# Reviewing a minibinder against EspC

The target was EspC from Nocardioides, an excreted virulence factor associated with type VII (ESX) secretion. Its binding site was a long, mostly helical surface where hydrophobic side chains lay among charged and polar ones.

Target sequence: MNQPHGPQVGAELAELYLKGKSTLPLVAGEVNGAADNVQGATIYSAMSRSAALGLGASGCYDSFSAARSSLSMRLETLGQQLDTAGINIMKTARDLADVDAATSTAFRNHGGEFPQ

Starting binder, 94 residues: MARRRRGRRRRRRSREELEEELEEYRELRRLFSKFRSDALSPLTERKKFRIIYVLFEILRILPSVLKHHPGFSPRARARLRQLERRAFRILRDL

Here is the predicted structure of the unmutated complex.
Amino acid sequence: MNQPHGPQVGAELAELYLKGKSTLPLVAGEVNGAADNVQGATIYSAMSRSAALGLGASGCYDSFSAARSSLSMRLETLGQQLDTAGINIMKTARDLADVDAATSTAFRNHGGEFPQ
Amino acid sequence: MARRRRGRRRRRRSREELEEELEEYRELRRLFSKFRSDALSPLTERKKFRIIYVLFEILRILPSVLKHHPGFSPRARARLRQLERRAFRILRDL
């Protein structure tokens, strides 16, 4: 015979739910903000030179532009991964909390929410 | 009329070109340093720590749920283990 586990699991699932719903989106937003900052970084016209100056066809401009795009894309990917993980964690915790009345009551009491 | 036009012009022009390249190099180093400082500083330490902290919190909770409620169906346990694997993947790639 299993011990009653509803209130304990409900509270644990609510904690997990809040990490997915609130905490992960917060840090994802900070990563996405960093990606925006990188994408908005100025690449000055002084970085663009003719091939006659020995710095390549466009000087360093194309290299900095490529580095900016690559870094911005990597940060966007991380932000997306954190957002997606948050959604999956939130939904899984909520779905599993709906197993019985004691579990779902504890889930709500600890800040979990069920869709209407 | 019989001077080495290419040799003398190249030497003087070469020196001017080298000086211009050095100035451009210093300016590019300054701009790259500013770009790195402005764009990357907020993510390098503090933001990484916050991400790691949240993922460790998730990885603490998941085993506890699995341990305290062995009556979860195989499908429910698989969903929880998938969340665990996702958290580890993000940490690994961080």
């Amino acid at each position: 015979m299993n011990q009653p586990h509803g209130p304990q699991v409900g509270a644990e699932l609510a904690e997990l739910y809040l990490k997915g719903k609130s905490t992960l989106p917060l840090v994802a937003g900070e990563v996405n903000g960093a990606a925006d900052n990188v994408q908005g970084a100025t690449i000055y016209s002084a970085m663009s030179r003719s091939a006659a100056l020995g710095l390549g066809a466009s000087g360093c401009y194309d290299s900095f532009s490529a580095a900016r795009s690559s870094l911005s894309m990597r940060l966007e990917t991380l932000g997306q991964q954190l957002d997606t993980a948050g959604i999956n964690i939130m939904k899984t915790a909520r779905d599993l909390a709906d197993v019985d009345a004691a579990t779902s009551t504890a889930f709500r009491n600890h800040g979990g929410e069920f869709p209407q | 009329m019989a001077r080495r036009r290419r040799g003398r012009r190249r030497r003087r022009r070469s020196r001017e070109e080298l000086e211009e390249e050095l100035e451009e190099y210093r300016e590019l180093r300054r701009l790259f340093s500013k770009f790195r400082s402005d764009a990357l500083s907020p993510l390098t330490e503090r933001k990484k720590f916050r991400i790691i902290y949240v993922l460790f919190e998730i990885l603490r909770i998941l085993p506890s749920v699995l341990k305290h409620h062995p009556g979860f169906s195989p499908r429910a346990r698989a969903r929880l283990r998938q969340l665990e694997r996702r958290a580890f993947r993000i940490l690994r790639d961080l």

The binder met the site with three helices and their adjoining loops. Every structure and binding effect described here was predicted by computation, not measured. Each round edited the parent sequence, meaning the best design up to that point, and was judged against it. All edits were made in the binder.

## 1. p.Glu20Val and p.Phe35Lys

With p.Glu20Val and p.Phe35Lys in helix 1, the design was predicted to bind worse. Phe35 had rested against target Val38, Ala41 and Arg68, while Glu20 had only grazed target Leu53. Neither replacement found a lasting partner, and the binder shifted on the target. Losing the aromatic packing seemed the likelier cause, although the edits were not separated. Both were dropped.

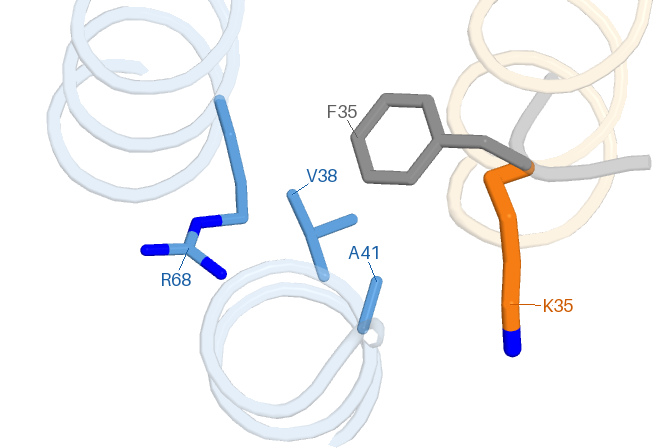
Binder p.Phe35Lys beside target Val38, Ala41 and Arg68, with the old side chain gray, the new one orange and target residues blue. In every panel, a dashed line is a polar contact in that particular model; the text counts only contacts that most of the models share.

## 2. p.Ala39Ser and p.His68Tyr

Together, p.Ala39Ser in helix 1 and p.His68Tyr in helix 2 were expected to reduce affinity sharply. Ala39 had touched target Val38, and His68 had hydrogen-bonded to target Gln8 and Glu12. The rejected variant could not be placed reliably on the target, so any crowding by the larger tyrosine remained conjecture.

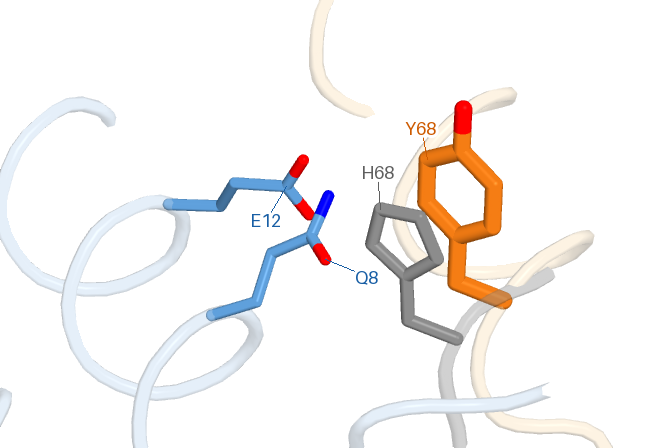
Binder p.His68Tyr with target Gln8 and Glu12.

## 3. p.Glu24Trp, p.His68Leu and p.Phe72Arg

The variant carrying p.Glu24Trp, p.His68Leu and p.Phe72Arg was expected to be a much weaker binder. In the parent sequence, Glu24 of helix 1 formed a salt bridge with target Arg49, His68 supplied hydrogen bonds, and loop residue Phe72 lay against target Leu96. Each edit removed the chemistry behind those contacts, but no dependable complex emerged to show which mattered. None was kept.

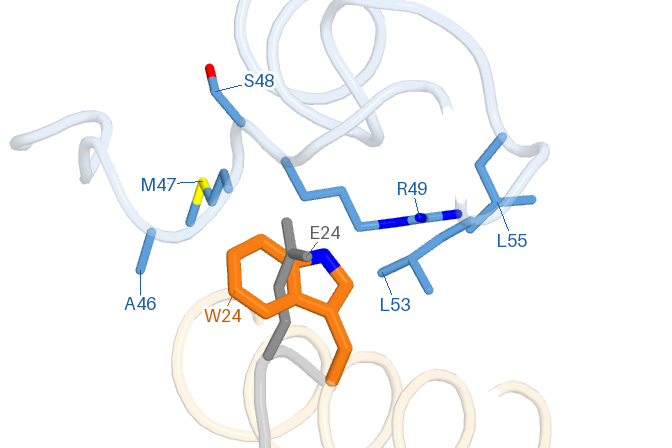
Binder p.Glu24Trp near target Met47, Arg49, Leu53 and Leu55.

## 4. p.Glu57Asp and p.His68Lys

After p.Glu57Asp and p.His68Lys in helix 2, the design was predicted to bind about as well as before. The shorter Asp57 preserved the salt bridge to target Lys19 and still sat near the like charge of target Glu15. Lys68 exchanged histidine's hydrogen bonds for a salt bridge to target Glu12 and contact with target His5, apparently an even trade. The starting design remained the parent sequence.

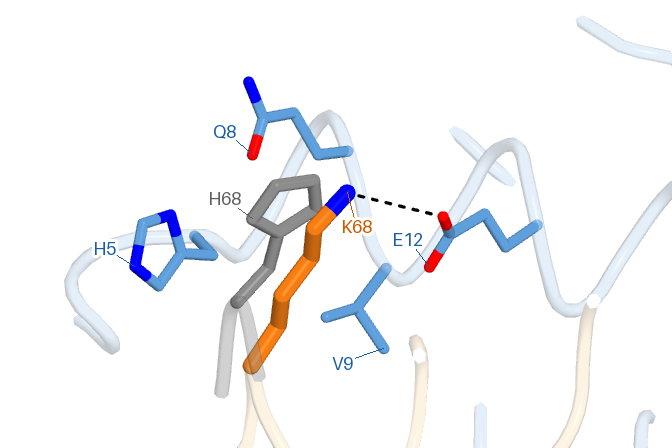
Binder p.His68Lys among target His5, Gln8, Val9 and Glu12.

## 5. p.Thr44Val and p.Arg86Glu

The edits p.Thr44Val in helix 2 and p.Arg86Glu in helix 3 were expected to enhance affinity. Where Arg86 had simply leaned on target Ala85, Glu86 added hydrogen bonds to that residue's backbone and to target Asn88. Position 44 had no persistent target contact with either side chain. The new polar bonds offered the more direct explanation, though valine could have contributed indirectly. Both edits were carried forward.

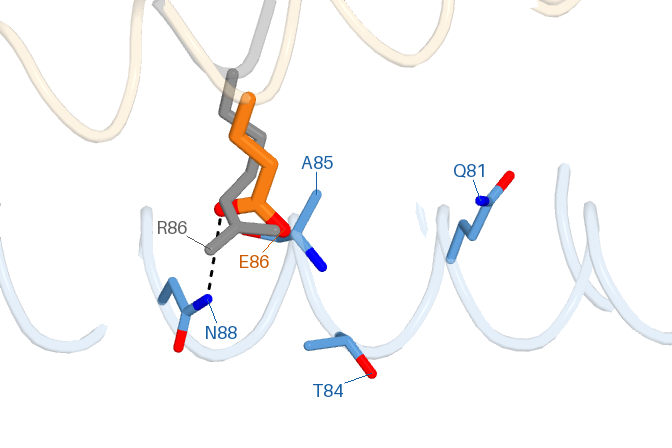
Binder p.Arg86Glu with target Gln81, Thr84, Ala85 and Asn88.

## 6. p.Phe72Tyr, p.Leu83Tyr and p.Arg89Ala

Combining p.Phe72Tyr, p.Leu83Tyr and p.Arg89Ala gave a design predicted to bind far worse. In helix 3, Leu83 had nestled among target Asn88, Ile89 and Thr92, whereas Arg89 had no regular partner. A bulky phenol may not have fitted at 83, or a hydroxyl at 72 may have suited target Leu96 poorly. No trustworthy structure was available to settle this, and the edits were discarded.

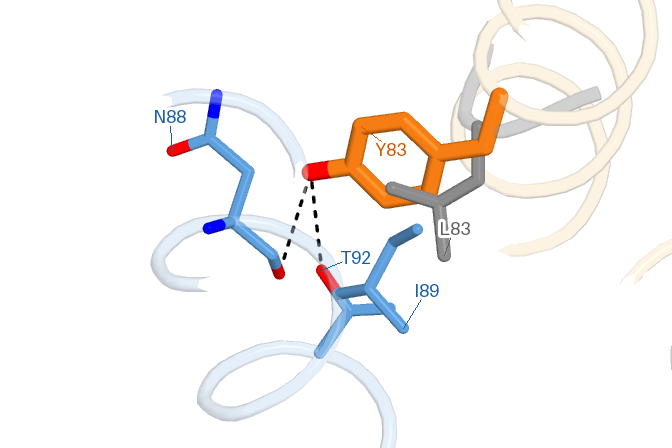
Binder p.Leu83Tyr beside target Asn88, Ile89 and Thr92.

## 7. p.Arg50Asn and p.Glu57Val

In helix 2, p.Arg50Asn and p.Glu57Val were expected to reduce affinity greatly. Arg50 had formed a salt bridge with target Glu30, as had Glu57 with target Lys19. Asn50 now touched target Val27, and Val57 still reached target Lys19, but neither carried a charge. This suggested that contact alone could not replace charge pairing at one or both positions. The parent sequence stood.

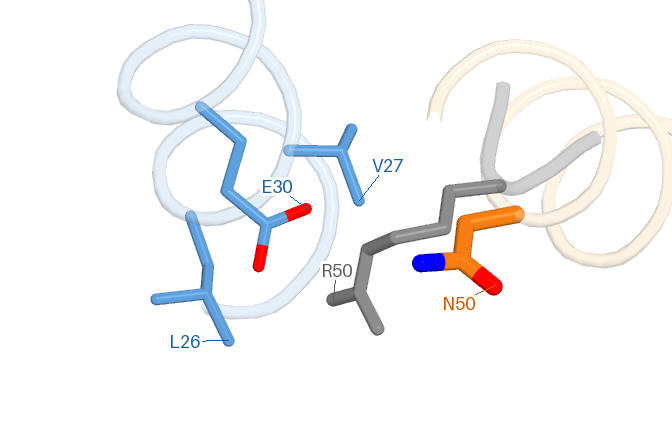
Binder p.Arg50Asn near target Leu26, Val27 and Glu30.

## 8. p.Leu43Phe and p.Arg79Glu

A weaker binder was expected from p.Leu43Phe in helix 2 with p.Arg79Glu in helix 3. Phe43 met target Ala34 as leucine had. Glu79, however, lost arginine's salt bridge to target Asp95 and only brushed target Thr92. Placing an acid near that aspartate was a plausible cause, though the larger ring at 43 could not be cleared of blame. Neither edit was retained.

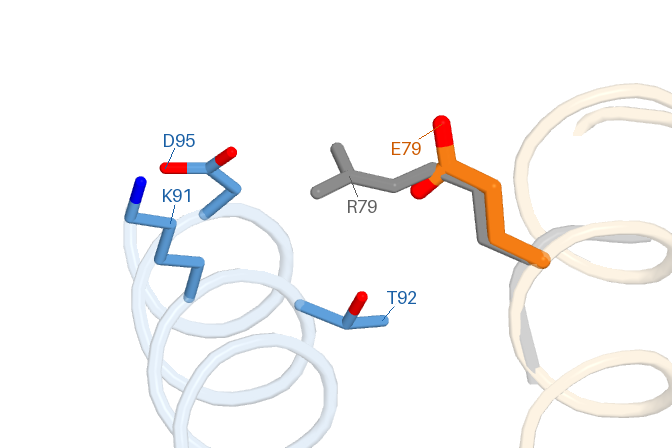
Binder p.Arg79Glu with target Lys91, Thr92 and Asp95.

## 9. p.Glu24Ser and p.Ile51Tyr

The design bearing p.Glu24Ser and p.Ile51Tyr was predicted to bind much worse and was set aside. Ile51 in helix 2 had occupied a hydrophobic patch formed by target Val31, Leu78 and Leu82. Tyrosine may have been too large there, and serine could not reproduce the salt bridge to target Arg49. The variant's placement was too uncertain to confirm either explanation.

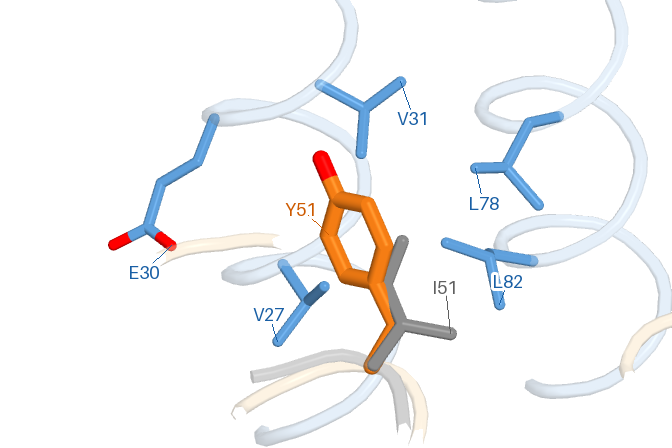
Binder p.Ile51Tyr among target Val27, Glu30, Val31, Leu78 and Leu82.

## 10. p.Glu27Tyr and p.Ile61His

Pairing p.Glu27Tyr in helix 1 with p.Ile61His in helix 2 was expected to reduce affinity severely. Tyr27 gained packing against target Ala46 and Arg49. Ile61 had spanned target Glu12, Glu15 and Leu16, whereas histidine packed only against the leucine and hydrogen-bonded to Glu15. Binder Arg60 also lost its salt bridge to target Glu15. Disruption around position 61 probably outweighed the added contacts, and both edits were rejected.

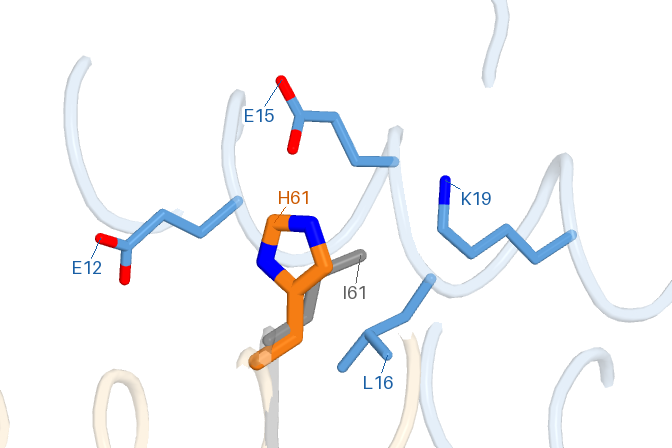
Binder p.Ile61His beside target Glu12, Glu15, Leu16 and Lys19.

## 11. p.Ile51Val and p.Val54Glu

With p.Ile51Val and p.Val54Glu in helix 2, the design was expected to be a stronger binder. The smaller Val51 gave up target Val31 but stayed against Leu78 and Leu82. Glu54 kept valine's contact with target Thr23, lost that with Leu24, and formed a salt bridge to target Lys19. Binder Lys47 also paired with target Glu30. Better charge matching may have driven the gain, and both edits entered the parent sequence.

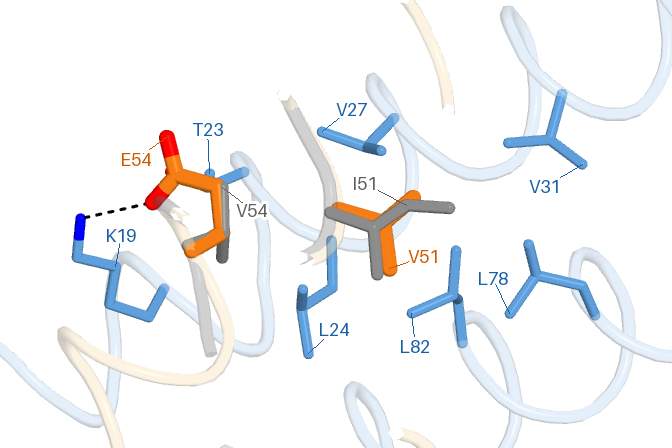
Binder p.Ile51Val and p.Val54Glu with target Lys19, Thr23, Leu24, Val31, Leu78 and Leu82.

## 12. p.Leu40Tyr, p.Ile61Gln and p.His69Thr

The combination of p.Leu40Tyr, p.Ile61Gln and p.His69Thr was predicted to bind far worse. In the loops, Tyr40 made fuller contact with target Leu71, and Thr69 stayed against target Val9. Gln61, like histidine earlier, hydrogen-bonded to target Glu15 and lost contact with Glu12, while binder Arg60 again lost its salt bridge. The repetition suggested that position 61 needed a nonpolar side chain, although it was never edited alone. The edits were dropped.

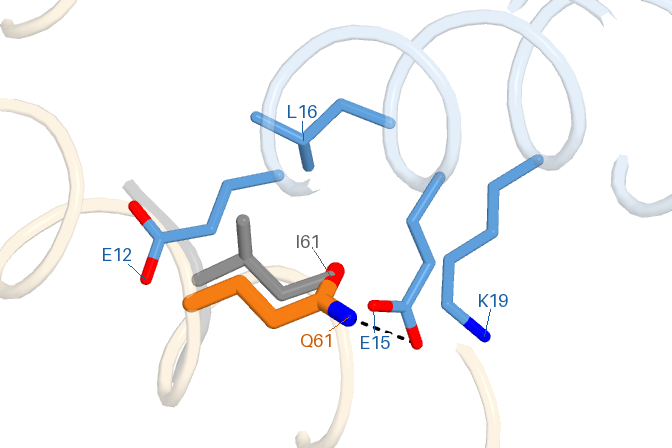
Binder p.Ile61Gln near target Glu12, Glu15, Leu16 and Lys19.

## 13. p.Val65Ala and p.Arg79Lys

Introducing p.Val65Ala and p.Arg79Lys was expected to reduce affinity. Val65 in helix 2 had packed against target Glu12 and Leu13, but alanine offered only a backbone hydrogen bond to Glu12. Lys79 remained positive yet lost arginine's salt bridge to target Asp95 and its hydrogen bond to Thr92. Either edit could have accounted for the decline, and neither was kept.

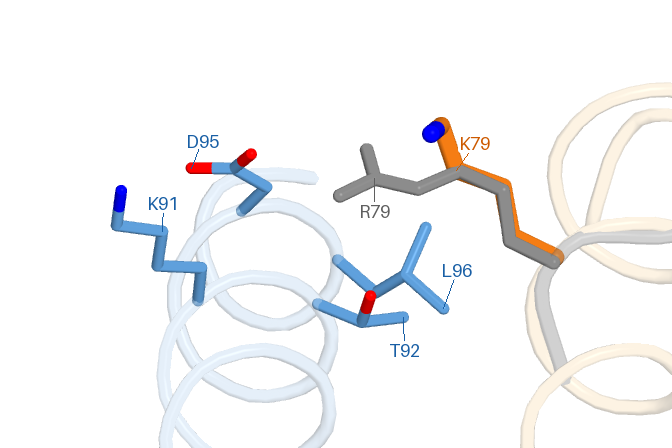
Binder p.Arg79Lys with target Lys91, Thr92, Asp95 and Leu96.

## 14. p.Arg60Lys and p.Phe72Val

Affinity was expected to change little with p.Arg60Lys and p.Phe72Val. Lys60 in helix 2 no longer bridged to target Glu15, and Val72 lost the ring's contacts with target Val9 and Leu96. Binder His69 meanwhile settled against target Leu96 and hydrogen-bonded to its backbone, perhaps compensating. The result implied that losing the Arg60 bridge did not by itself explain rounds 10 and 12. The parent sequence was unchanged.

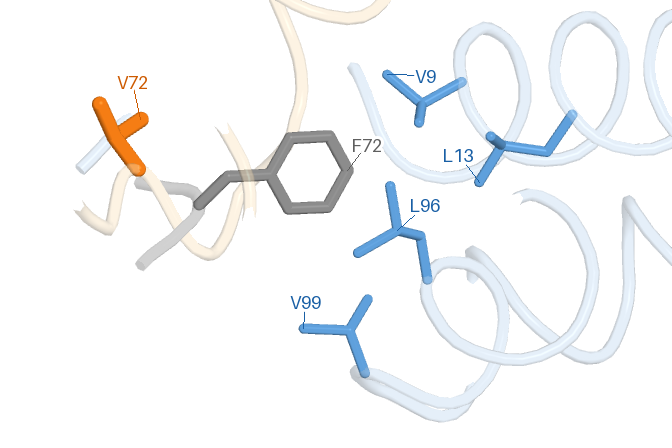
Binder p.Phe72Val among target Val9, Leu13, Leu96 and Val99.

## 15. p.Arg5Trp and p.Ile90His

The variant with p.Arg5Trp and p.Ile90His was expected to be a weaker binder. Position 5, in the N-terminal loop, made no sustained target contact before or after. His90 in helix 3 still touched target Gln81, but nearby binder Glu86 lost its packing against target Ala85 and its hydrogen bond to Asn88. Histidine may therefore have unsettled its neighbour. Both edits were discarded.

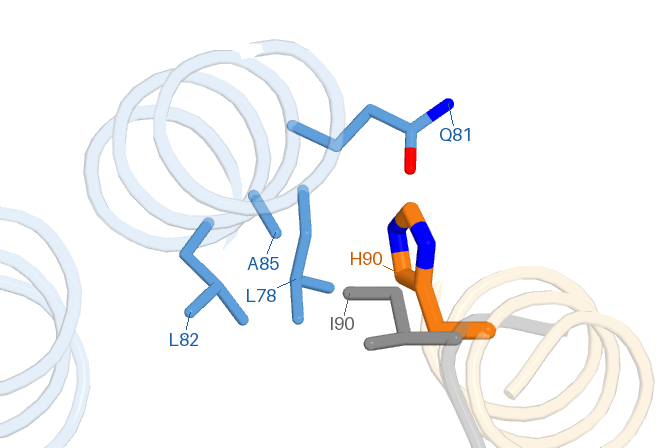
Binder p.Ile90His beside target Leu78, Gln81, Leu82 and Ala85.

## 16. p.Ala76Met and p.Leu83Ile

The helix 3 edits p.Ala76Met and p.Leu83Ile left predicted binding about the same. Met76 lay against target Leu96 as alanine had, and Ile83 held target Ile89 and Thr92 while letting go of Asn88. Preserving hydrophobic character apparently sufficed. New contacts from binder His69 to target Val99, Asp100 and Thr103 brought no evident net benefit, and the edits were not adopted.

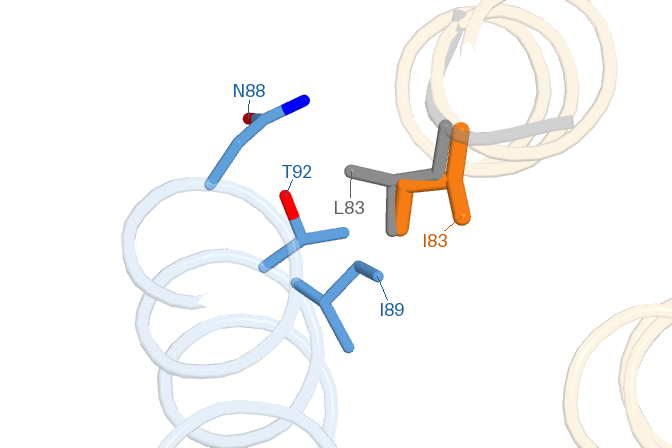
Binder p.Leu83Ile with target Asn88, Ile89 and Thr92.

## 17. p.Ala76Gln and p.Arg79Lys

With p.Ala76Gln and p.Arg79Lys, the design was predicted to bind much like the parent sequence, which stayed in place. Gln76 maintained contact with target Leu96, while Lys79 again lost target Asp95 and scarcely reached Thr92. Tolerance of lysine here pointed toward p.Val65Ala as the liability in round 13, unless Gln76 had masked a cost.

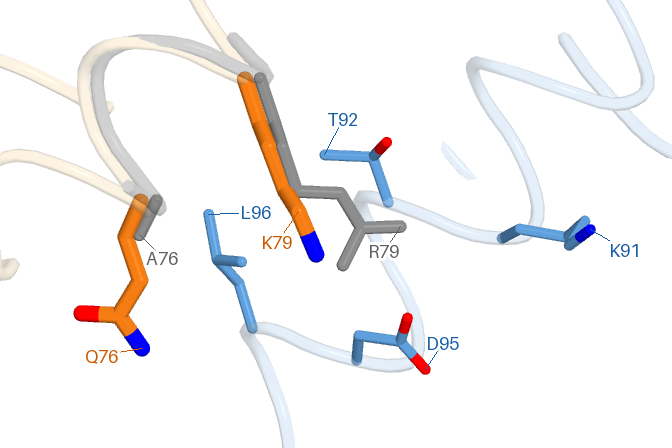
Binder p.Arg79Lys and p.Ala76Gln near target Lys91, Thr92, Asp95 and Leu96.

## 18. p.Lys47Ala, p.Glu57Asp and p.His68Lys

Together, p.Lys47Ala, p.Glu57Asp and p.His68Lys in helix 2 were expected to enhance affinity. Ala47 traded a salt bridge with target Glu30 for nonpolar contact with target Val31. Asp57 made a salt bridge to target Lys19, which Glu57 lacked in this parent sequence, and Lys68 paired with target Glu12. Binder Lys34, Phe35 and Ser41 gained contacts with target Tyr44, Ile43 and Asn37, respectively.

The edits at 57 and 68 had been neutral as a pair in round 4, so the gain may have come from Ala47 or from the changed background. All three were kept.

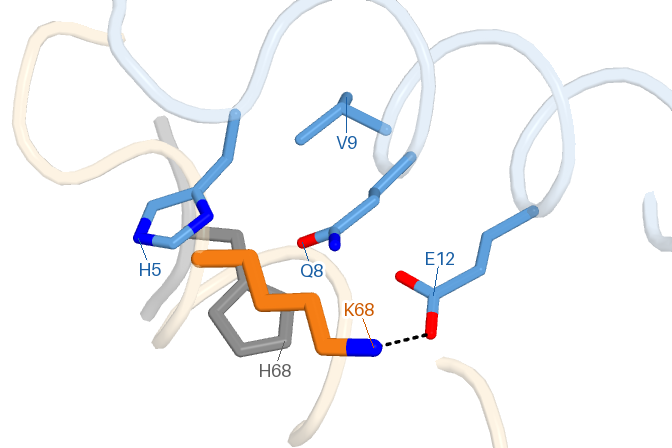
Binder p.His68Lys beside target His5, Gln8, Val9 and Glu12.

## The resulting design

The design from round 18 was the best overall and was predicted to bind far better than the start, with a confidently modelled interface. It carried p.Thr44Val, p.Lys47Ala, p.Ile51Val, p.Val54Glu, p.Glu57Asp, p.His68Lys and p.Arg86Glu.

Final sequence: MARRRRGRRRRRRSREELEEELEEYRELRRLFSKFRSDALSPLVERAKFRVIYELFDILRILPSVLKKHPGFSPRARARLRQLEREAFRILRDL

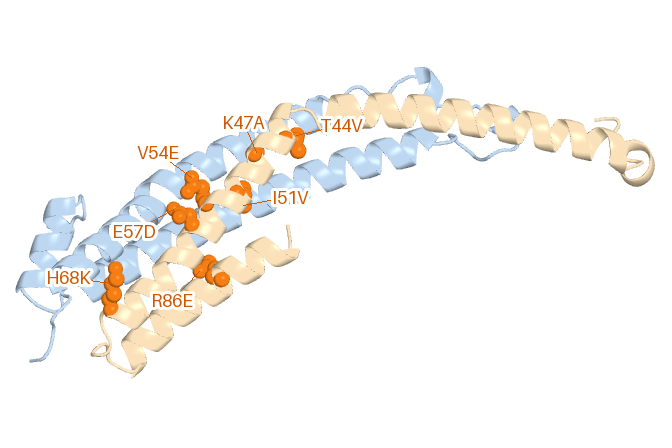
The whole final complex, with the target pale blue, the binder pale orange and side chains that differ from the start as orange spheres.

## What EspC wanted from a binder

The predictions favored hydrophobic packing from all three binder helices, although the grouped edits left each positional preference an inference. In helix 1, they favored aromatic Phe35 against target Ala41, Ile43, Phe64 and Arg68. Helix 2 did best with compact aliphatic residues: valine at 51 against target Leu78 and Leu82, isoleucine at 61 over target Leu16, and valine at 65 beside target Glu12. In helix 3, leucine or isoleucine at 83 suited target Ile89 and Thr92, and isoleucine at 90 suited target Gln81.

Around that packing, the predictions favored complementary polar groups. These were acids at binder 54 and 57 for target Lys19, arginine at 50 for target Glu30, and glutamate at 86 for target Asn88. Lysine or histidine at 68 matched target Glu12, and Glu24 matched target Arg49. Binder position 76 accepted varied side chains, and the salt bridges from 47, 60 and 79 were each dispensable in some combination.

The predictions disfavored designs with tyrosine at binder 51, 68 or 83, polar replacements at 35, 61 or 90, alanine at 65, an acid at 79, or neutral residues at both 50 and 57. A new hydrogen bond at the expense of snug hydrophobic packing, as at position 61, appeared to be a trade to avoid.